The starting design is a nanobody that sits against a BACON domain-containing protein from Bacteroidota, using all three CDR loops and part of its framework.

Target sequence: MKPARLIPLLIIILLASCNNDPNYVLYTNVVIPIDERIVPETGQVGTPVTIHAEASEDNGCWSNINFRFDQKDDREYELWAAADFESTGVCPAVIVSADTTVSFTPTRTGDHVITVWMSSMYYERDTIIVTEAPDAR

Starting nanobody: EVQLVESGGGLVQPGGSLRLSCAASGRTSYIREMGWFRQAPGQEREFVALIFWKNDSTDYSDSAKGRFTISRDNAKNTVYLQMNSLKPEDTGVYFCAAQIPSPGGQIYWGQGTQVTVSS

Predicted structure:
């Protein structure tokens, strides 16, 4: 579901020309919504916890969707997506999307909170209840 | 490069209703989302409601759910907040917000409209 080989060529061509079009804009690392996510309800100390996330936009002026997963505090994390926006004033009506898997390995028990940015203006939080690993044998 | 103008604020009795409007002008074809925030004196600005352009999905704060409805008119680049069952704690300045693609994800704000719910 990935962009074709033509996207790298178009990016190179656009970067090589100084576009004097007054309608031309290029913005990088614009925050975009996380559309869907799968966050586990529970986890165990020492076992990797995996989070799945998807992001999309509804036009072809968007590209290079990327995800960031940062630890903000002992048991607090942030998840957000960004993309580049490039336009001459008209954007093709196509869906641009990407997904990712991010992970962390908890070192403490308790509630681990994932703040998920659904936009630059709005977030939601998911809580992962982390317990000790069961007695091993 | 987007300008936002709110209207529809005013004084209302508890239990009453108001409809706020926010008209966008400028580079409106790139709007990704619009929403409403409010600020009471001495408080931080807080989220009220949001509508996404790509699928018209909406989100609400806990205090707004069930009482407020955000909607838009695509032909006019205008967003509305229908506020029903108003309470004194809803009193504050209501700001319209919009996001378009911009450096750093800039949020554009209106000047605000006062809503006063007097007991």

Every structure and binding outcome here comes from a prediction model, not from measurement. Residues are numbered sequentially along each chain, not by an antibody scheme.

The binder's Glu33, Phe37 and Ile107 gather around target Met121, while its Phe47, Leu50 and Asp59 meet target Tyr122. Elsewhere, binder Pro101 rests on the target's aromatic Tyr27, Trp62 and Phe85, and binder Arg32 forms a salt bridge with target Glu57. Each mutant is made from, and compared with, the best design so far, called the reference. Substitutions are always in the binder.

What happens with D56S, Q99F and P101N? Asp56 in CDR2 has no steady contact; in CDR3, Gln99 hydrogen-bonds to target Ser120 and Pro101 lies on the aromatic patch. The mutant is inferior by the score. The model cannot place it confidently, so no contacts are available to explain why.

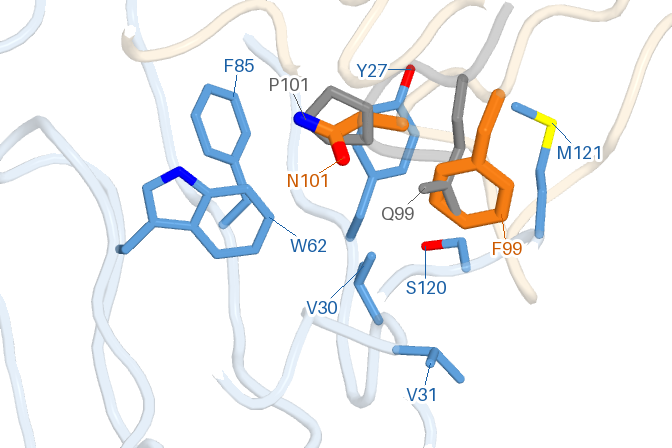
P101N and Q99F near target Tyr27, Trp62 and Ser120, with old side chains gray, new ones orange and target residues blue. In every panel, a dashed line is a polar contact in that particular model; only those that persist from model to model count as bonds in the text.

Suppose P101N comes with Q99Y and F52R instead, replacing a CDR2 phenylalanine that packs on target Pro33 and Ser119? This mutant is superior by the score and becomes the reference. Arg52 hydrogen-bonds to the backbone of target Met118. Tyr99 packs against target Val30, Val31 and Ser120 and bonds to the Val31 backbone, while Asn101 keeps target Tyr27 and Trp62. Binder Glu33 also gains bonds to target Ser120. The added hydrogen bonds may help, though no single substitution can take the credit.

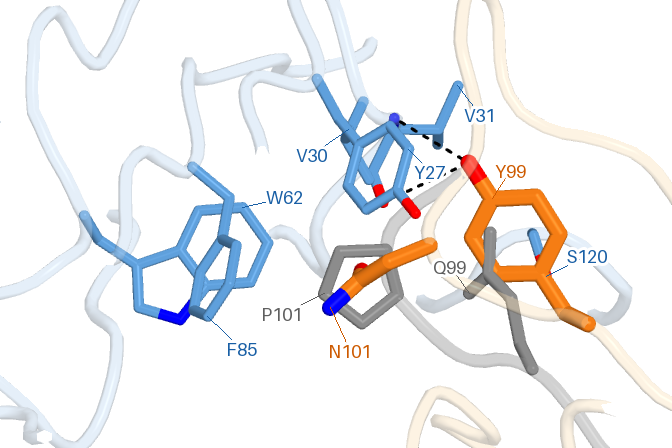
P101N and Q99Y near target Tyr27, Val30, Val31, Trp62 and Ser120.

How do R32S, G35R and L50F fare? Arg32 in CDR1 pairs with target Glu57 and leans on Trp62, Gly35 grazes target Met121, and Leu50 in CDR2 packs on target Tyr122. The result is far inferior, with no reliable pose. Losing the salt bridge could matter, as could crowding from the two larger side chains.

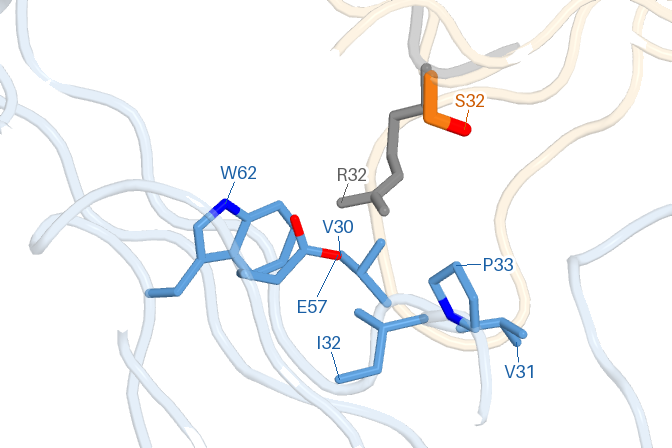
R32S laid onto the earlier pose, near target Glu57 and Trp62.

What about E33H, Y99V and P103W? Glu33 in CDR1 hydrogen-bonds along the target's Ser119–Met121 loop, Tyr99 covers target Val30, Val31 and Ser120, and Pro103 in CDR3 touches target Tyr27. By the score this mutant is far inferior, and its placement is uncertain. Histidine probably cannot reproduce the carboxylate's bonds, but the other substitutions may contribute.

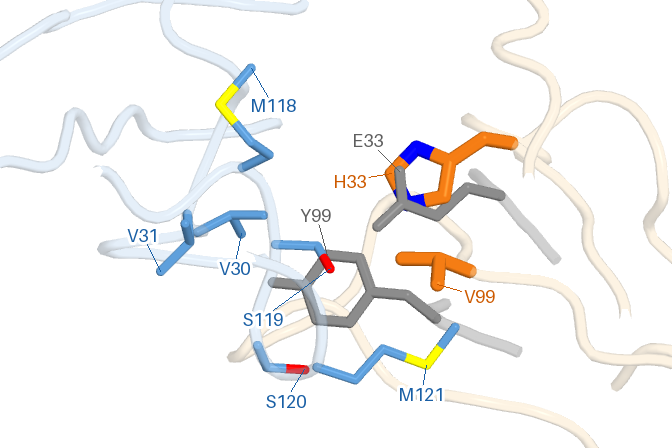
Y99V and E33H near target Val30, Val31 and the Met118–Met121 stretch.

Where do S29D, Y30G and K54Y lead? In CDR1, Ser29 has no steady partner and Tyr30 packs on target Val25 and Tyr27; in CDR2, Lys54 bonds to the backbone of target Ser56 and touches Asp58. The mutant proves superior, and all three substitutions carry forward. The pose shifts: Tyr54 settles on target Tyr27, Val30 and Trp62, Asp29 and Gly30 make no lasting contact, and binder Arg32 loses its salt bridge. Plausibly, the new ring suits this hydrophobic patch enough to offset the losses.

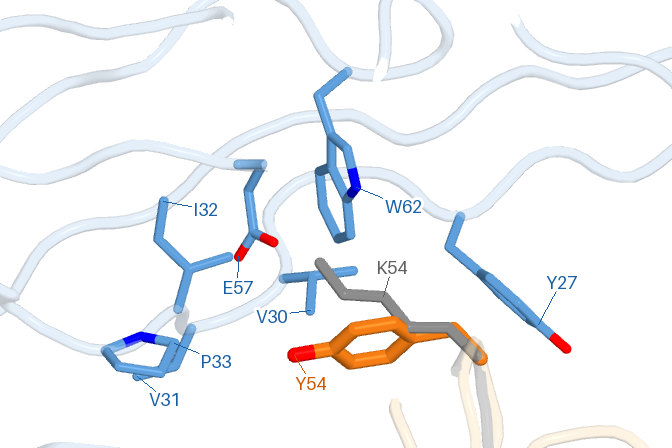
K54Y, with the old binder laid onto the new pose, near target Tyr27, Val30 and Trp62.

What does D59H do alone? Asp59 in CDR2 packs against target Tyr122, and in the starting pose it lies near the like-charged target Glu124. The score rates the mutant inferior. His59 finds no steady contact, binder Leu50 loses target Tyr122, and binder Glu33 loses a bond to target Ser120. Removing the charge apparently does not repay the disturbed packing.

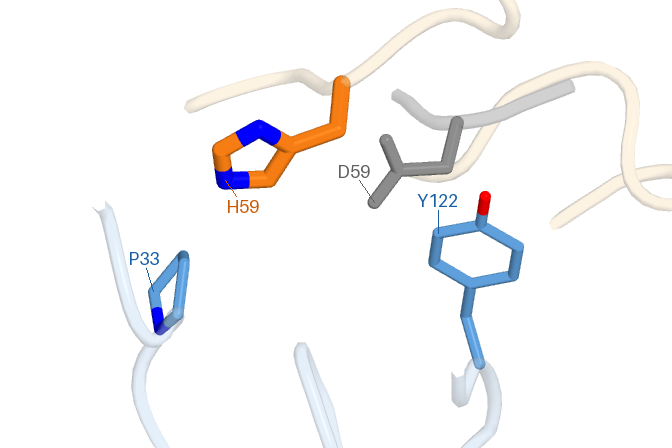
D59H near target Pro33 and Tyr122.

How does the region around target Met121 respond to G35D, A97V and I107V? Gly35 and CDR3's Ala97 only brush that methionine, while Ile107 packs against it. The mutant is far inferior and has no convincing pose. A charge and extra bulk may fit poorly beside the greasy methionine, and the shorter Val107 may cover it less well.

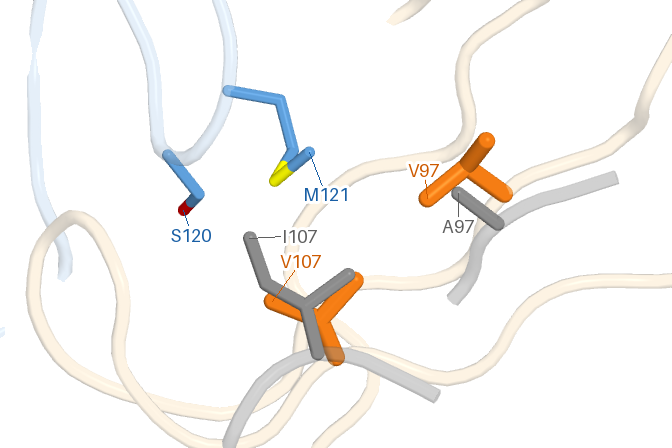
I107V and A97V near target Ser120 and Met121.

And E33A with Y99F and N101D? Glu33 bonds to the target's serine loop, Tyr99 now lies on target Ser120 and Met121, and Asn101 just reaches target Thr28. This combination scores as far inferior, without a dependable pose. Alanine has no side-chain group for hydrogen bonding, which makes E33A a suspect, though the new charge at 101 is another.

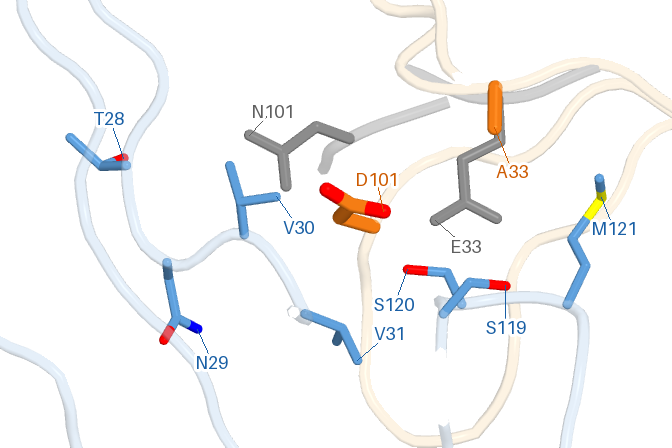
E33A and N101D laid onto the earlier pose, near target Thr28 and Ser119–Met121.

What follows from R32Q, Y54I and Y99V? Arg32 now packs on target Tyr27 and bonds to the Thr28 backbone, Tyr54 covers target Tyr27, Val30 and Trp62, and Tyr99 covers target Ser120 and Met121. The outcome is far inferior. In a shifted pose, Gln32 has no steady partner, Ile54 meets target Tyr27 and Phe85, and Val99 keeps its predecessor's neighbors. Trading two rings for smaller, branched side chains may loosen the fit.

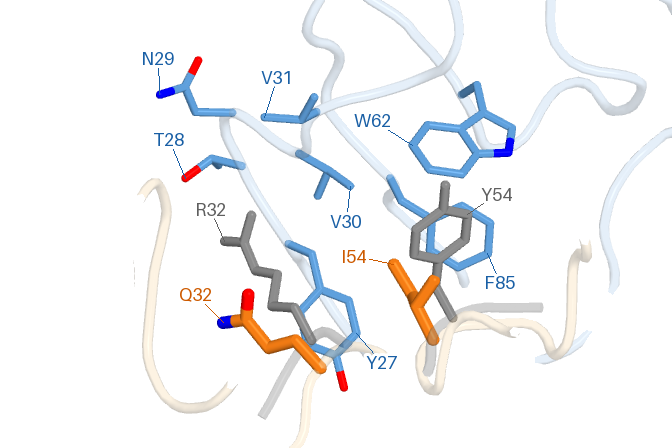
Y54I and R32Q near target Tyr27, Thr28, Val30, Trp62 and Phe85.

What comes of A98K, at a CDR3 alanine that lightly touches target Met121? It is inferior by the score. Lys98 makes no steady contact, yet binder Asn101 gains a backbone bond to target Ser120 and binder Pro103 reaches target Val31 and Trp80. These gains do not explain the result, and more contacts need not mean stronger predicted binding.

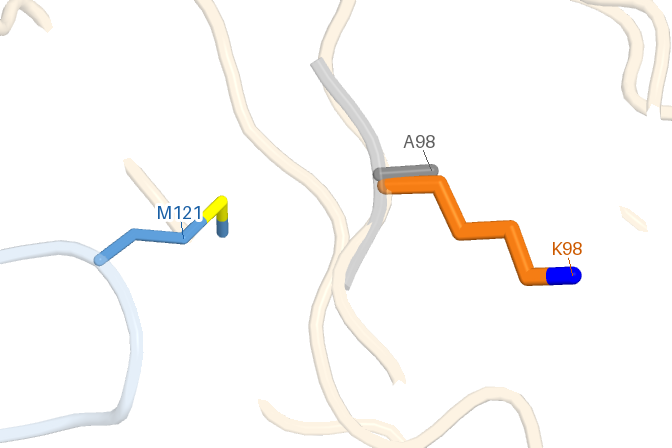
A98K near target Met121.

How does D59V compare, putting a small hydrophobic side chain where aspartate meets target Tyr122? The mutant ranks as inferior. Val59 keeps that contact, but as with histidine, binder Leu50 leaves target Tyr122 and binder Glu33 loses a bond to target Ser120. The shared pattern suggests that Asp59 helps keep its neighbors in register.

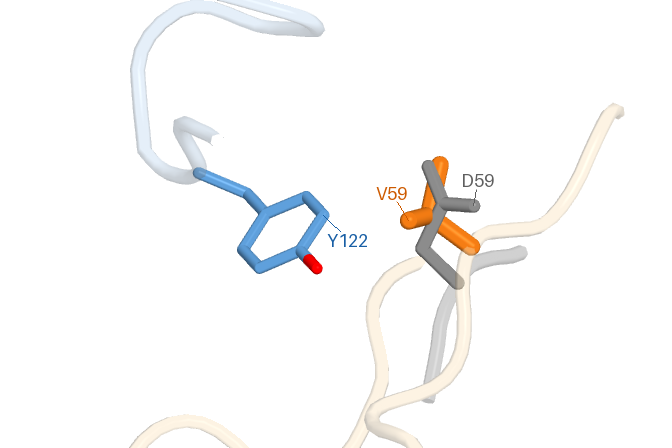
D59V near target Tyr122.

What if E33F, Y54F and D59E arrive together? Glu33 holds the target's serine loop, Tyr54 lies on target Tyr27, Val30 and Trp62, and Asp59 on target Tyr122. The score puts the mutant far below the reference, and no pose is trustworthy. E33F is the most drastic chemical change, but three substitutions leave the cause open.

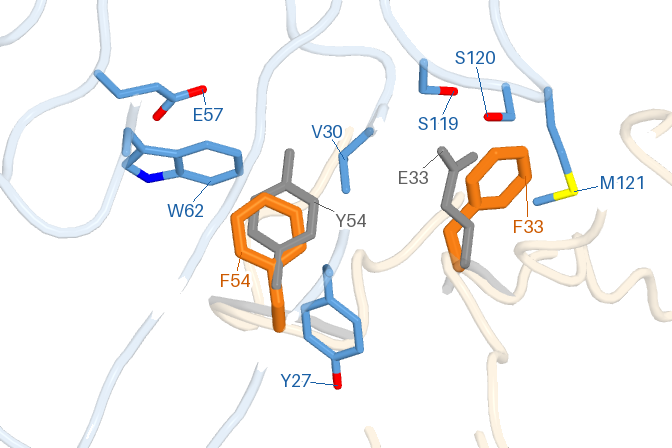
Y54F and E33F laid onto the earlier pose, near target Tyr27, Trp62 and Ser119–Met121.

What does E33Y do by itself, at the glutamate that bonds to target Ser119, Ser120 and the backbone of Ser120 and Met121? It is far inferior, again with no assured pose. Here the loss belongs to one position. A carboxylate can accept several hydrogen bonds at once from hydroxyls and backbone amides, which histidine, alanine, phenylalanine and tyrosine are all unlikely to match.

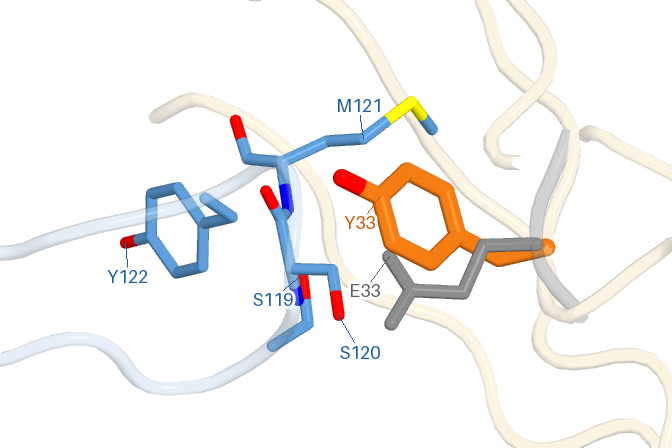
E33Y laid onto the earlier pose, near target Ser119 through Tyr122.

What about R32L alone, where arginine lies against target Tyr27 and bonds to the Thr28 backbone? By the score this mutant is far superior, and it becomes the reference. Leu32 packs on target Tyr27 and Val30, which binder Tyr54 gives up while staying on Trp62. Binder Arg52, Ala97 and Asn101 gain packing on target Pro33, Met121 and Tyr27, respectively. With the salt bridge already gone, this spot seems to suit a hydrophobic side chain, which neither serine nor glutamine offers.

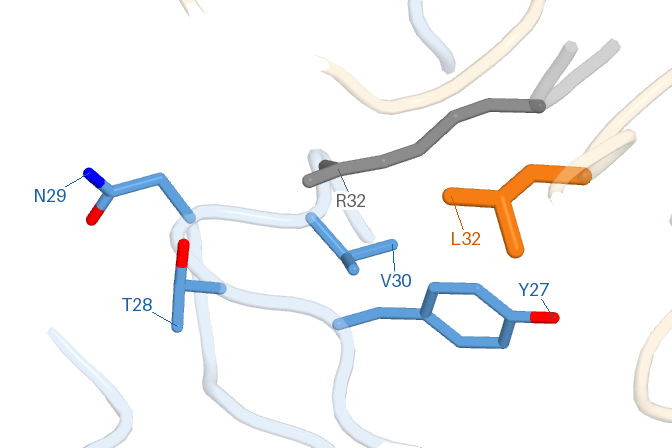
R32L near target Tyr27, Thr28 and Val30.

How do Y54F, Y99F and I107T play out? Tyr54 rests on target Trp62, Tyr99 on target Ser120 and Met121, and Ile107 on target Met121. The mutant comes out far inferior. The pose shifts, Phe54 spreads onto target Tyr27 and Val30, Phe99 keeps the same partners, and Thr107 scarcely reaches the methionine. Binder Asn101 loses a bond to the target's Thr28 backbone. Poorer cover of Met121 is a plausible cause, as is the missing hydroxyl at 54.

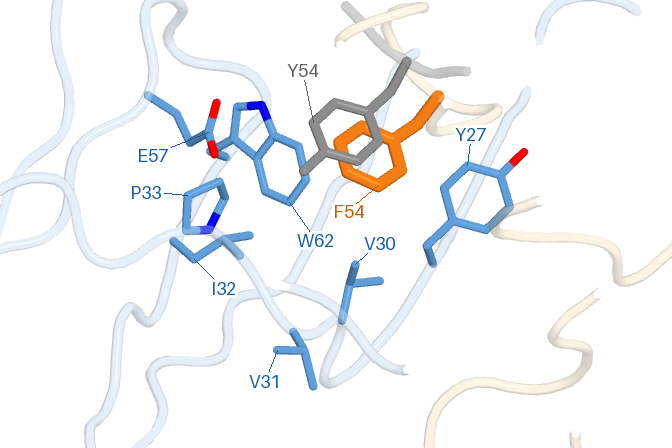
Y54F near target Tyr27, Val30 and Trp62.

What happens when Y99F is the only change to the ring lying on target Ser120 and Met121? The score is about level, and the reference keeps Tyr99. Phe99 packs on the same two residues, so the hydroxyl appears dispensable in this pose. That points to Y54F, I107T or the combination as the previous mutant's problem.

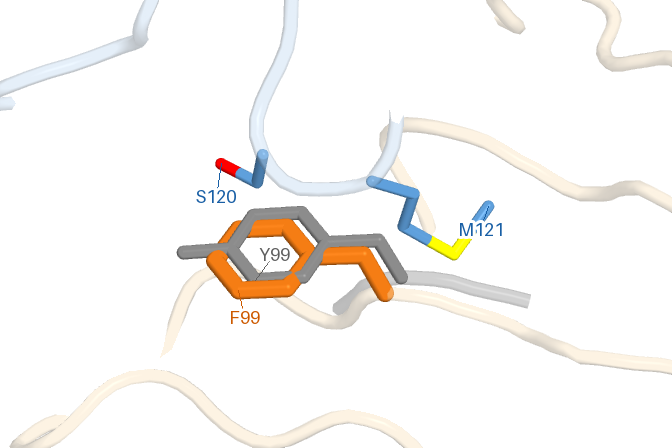
Y99F near target Ser120 and Met121.

And when R52Y and A97M join Y99F? Arg52 packs on target Pro33 and bonds to the Met118 backbone, while Ala97 and Tyr99 both touch target Met121. This mutant is far inferior and cannot be placed with confidence. Since Y99F alone is neutral, the likely causes are the lost arginine bond, crowding by Met97, or both.

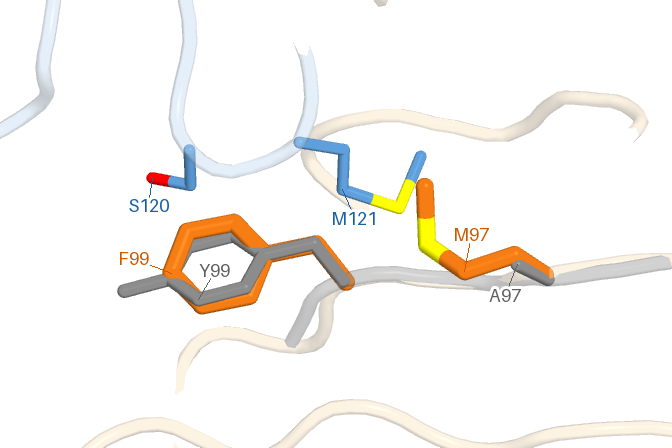
Y99F and A97M laid onto the earlier pose, near target Ser120 and Met121.

The best design overall is the R32L mutant, which also carries S29D, Y30G, F52R, K54Y, Q99Y and P101N. It is far superior to the start by the score, and its predicted interface is confident.

Final nanobody: EVQLVESGGGLVQPGGSLRLSCAASGRTDGILEMGWFRQAPGQEREFVALIRWYNDSTDYSDSAKGRFTISRDNAKNTVYLQMNSLKPEDTGVYFCAAYINSPGGQIYWGQGTQVTVSS

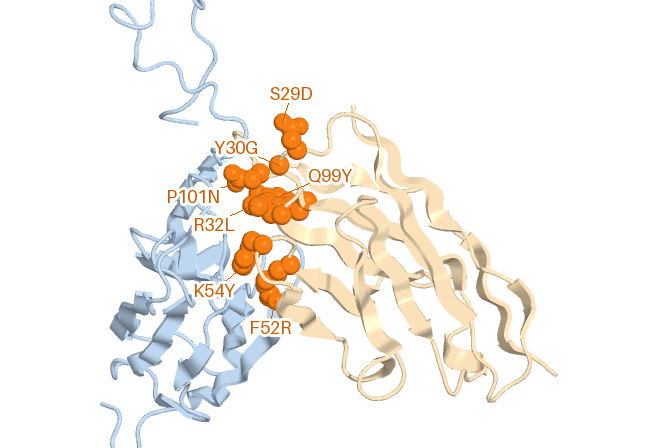
The final complex, with the target pale blue, the binder pale orange and side chains that differ from the start as orange spheres.

So what does this target want from a binder? The predictions favor glutamate at binder position 33, bonding to the target's Ser119–Met121 loop, and leucine at 32 against target Tyr27 and Val30. Around target Met121 they favor snug, uncharged packing from binder Phe37, Ala97, Ile107 and a ring at 99, either tyrosine or phenylalanine. Target Tyr122 is met by binder Phe47, Leu50 and Asp59, the aspartate being preferred despite nearby target Glu124. Binder Tyr54 on target Trp62, and binder Arg52 and Asn101 bonding to the target backbone at Met118 and Thr28, complete the interface, though their individual worth is untested.

The predictions disfavor replacing binder Glu33, putting histidine or valine at 59, and placing lysine at 98. Less firmly, because those substitutions come in groups, they also count against adding bulk or charge at 35, enlarging Ala97 and shortening Ile107.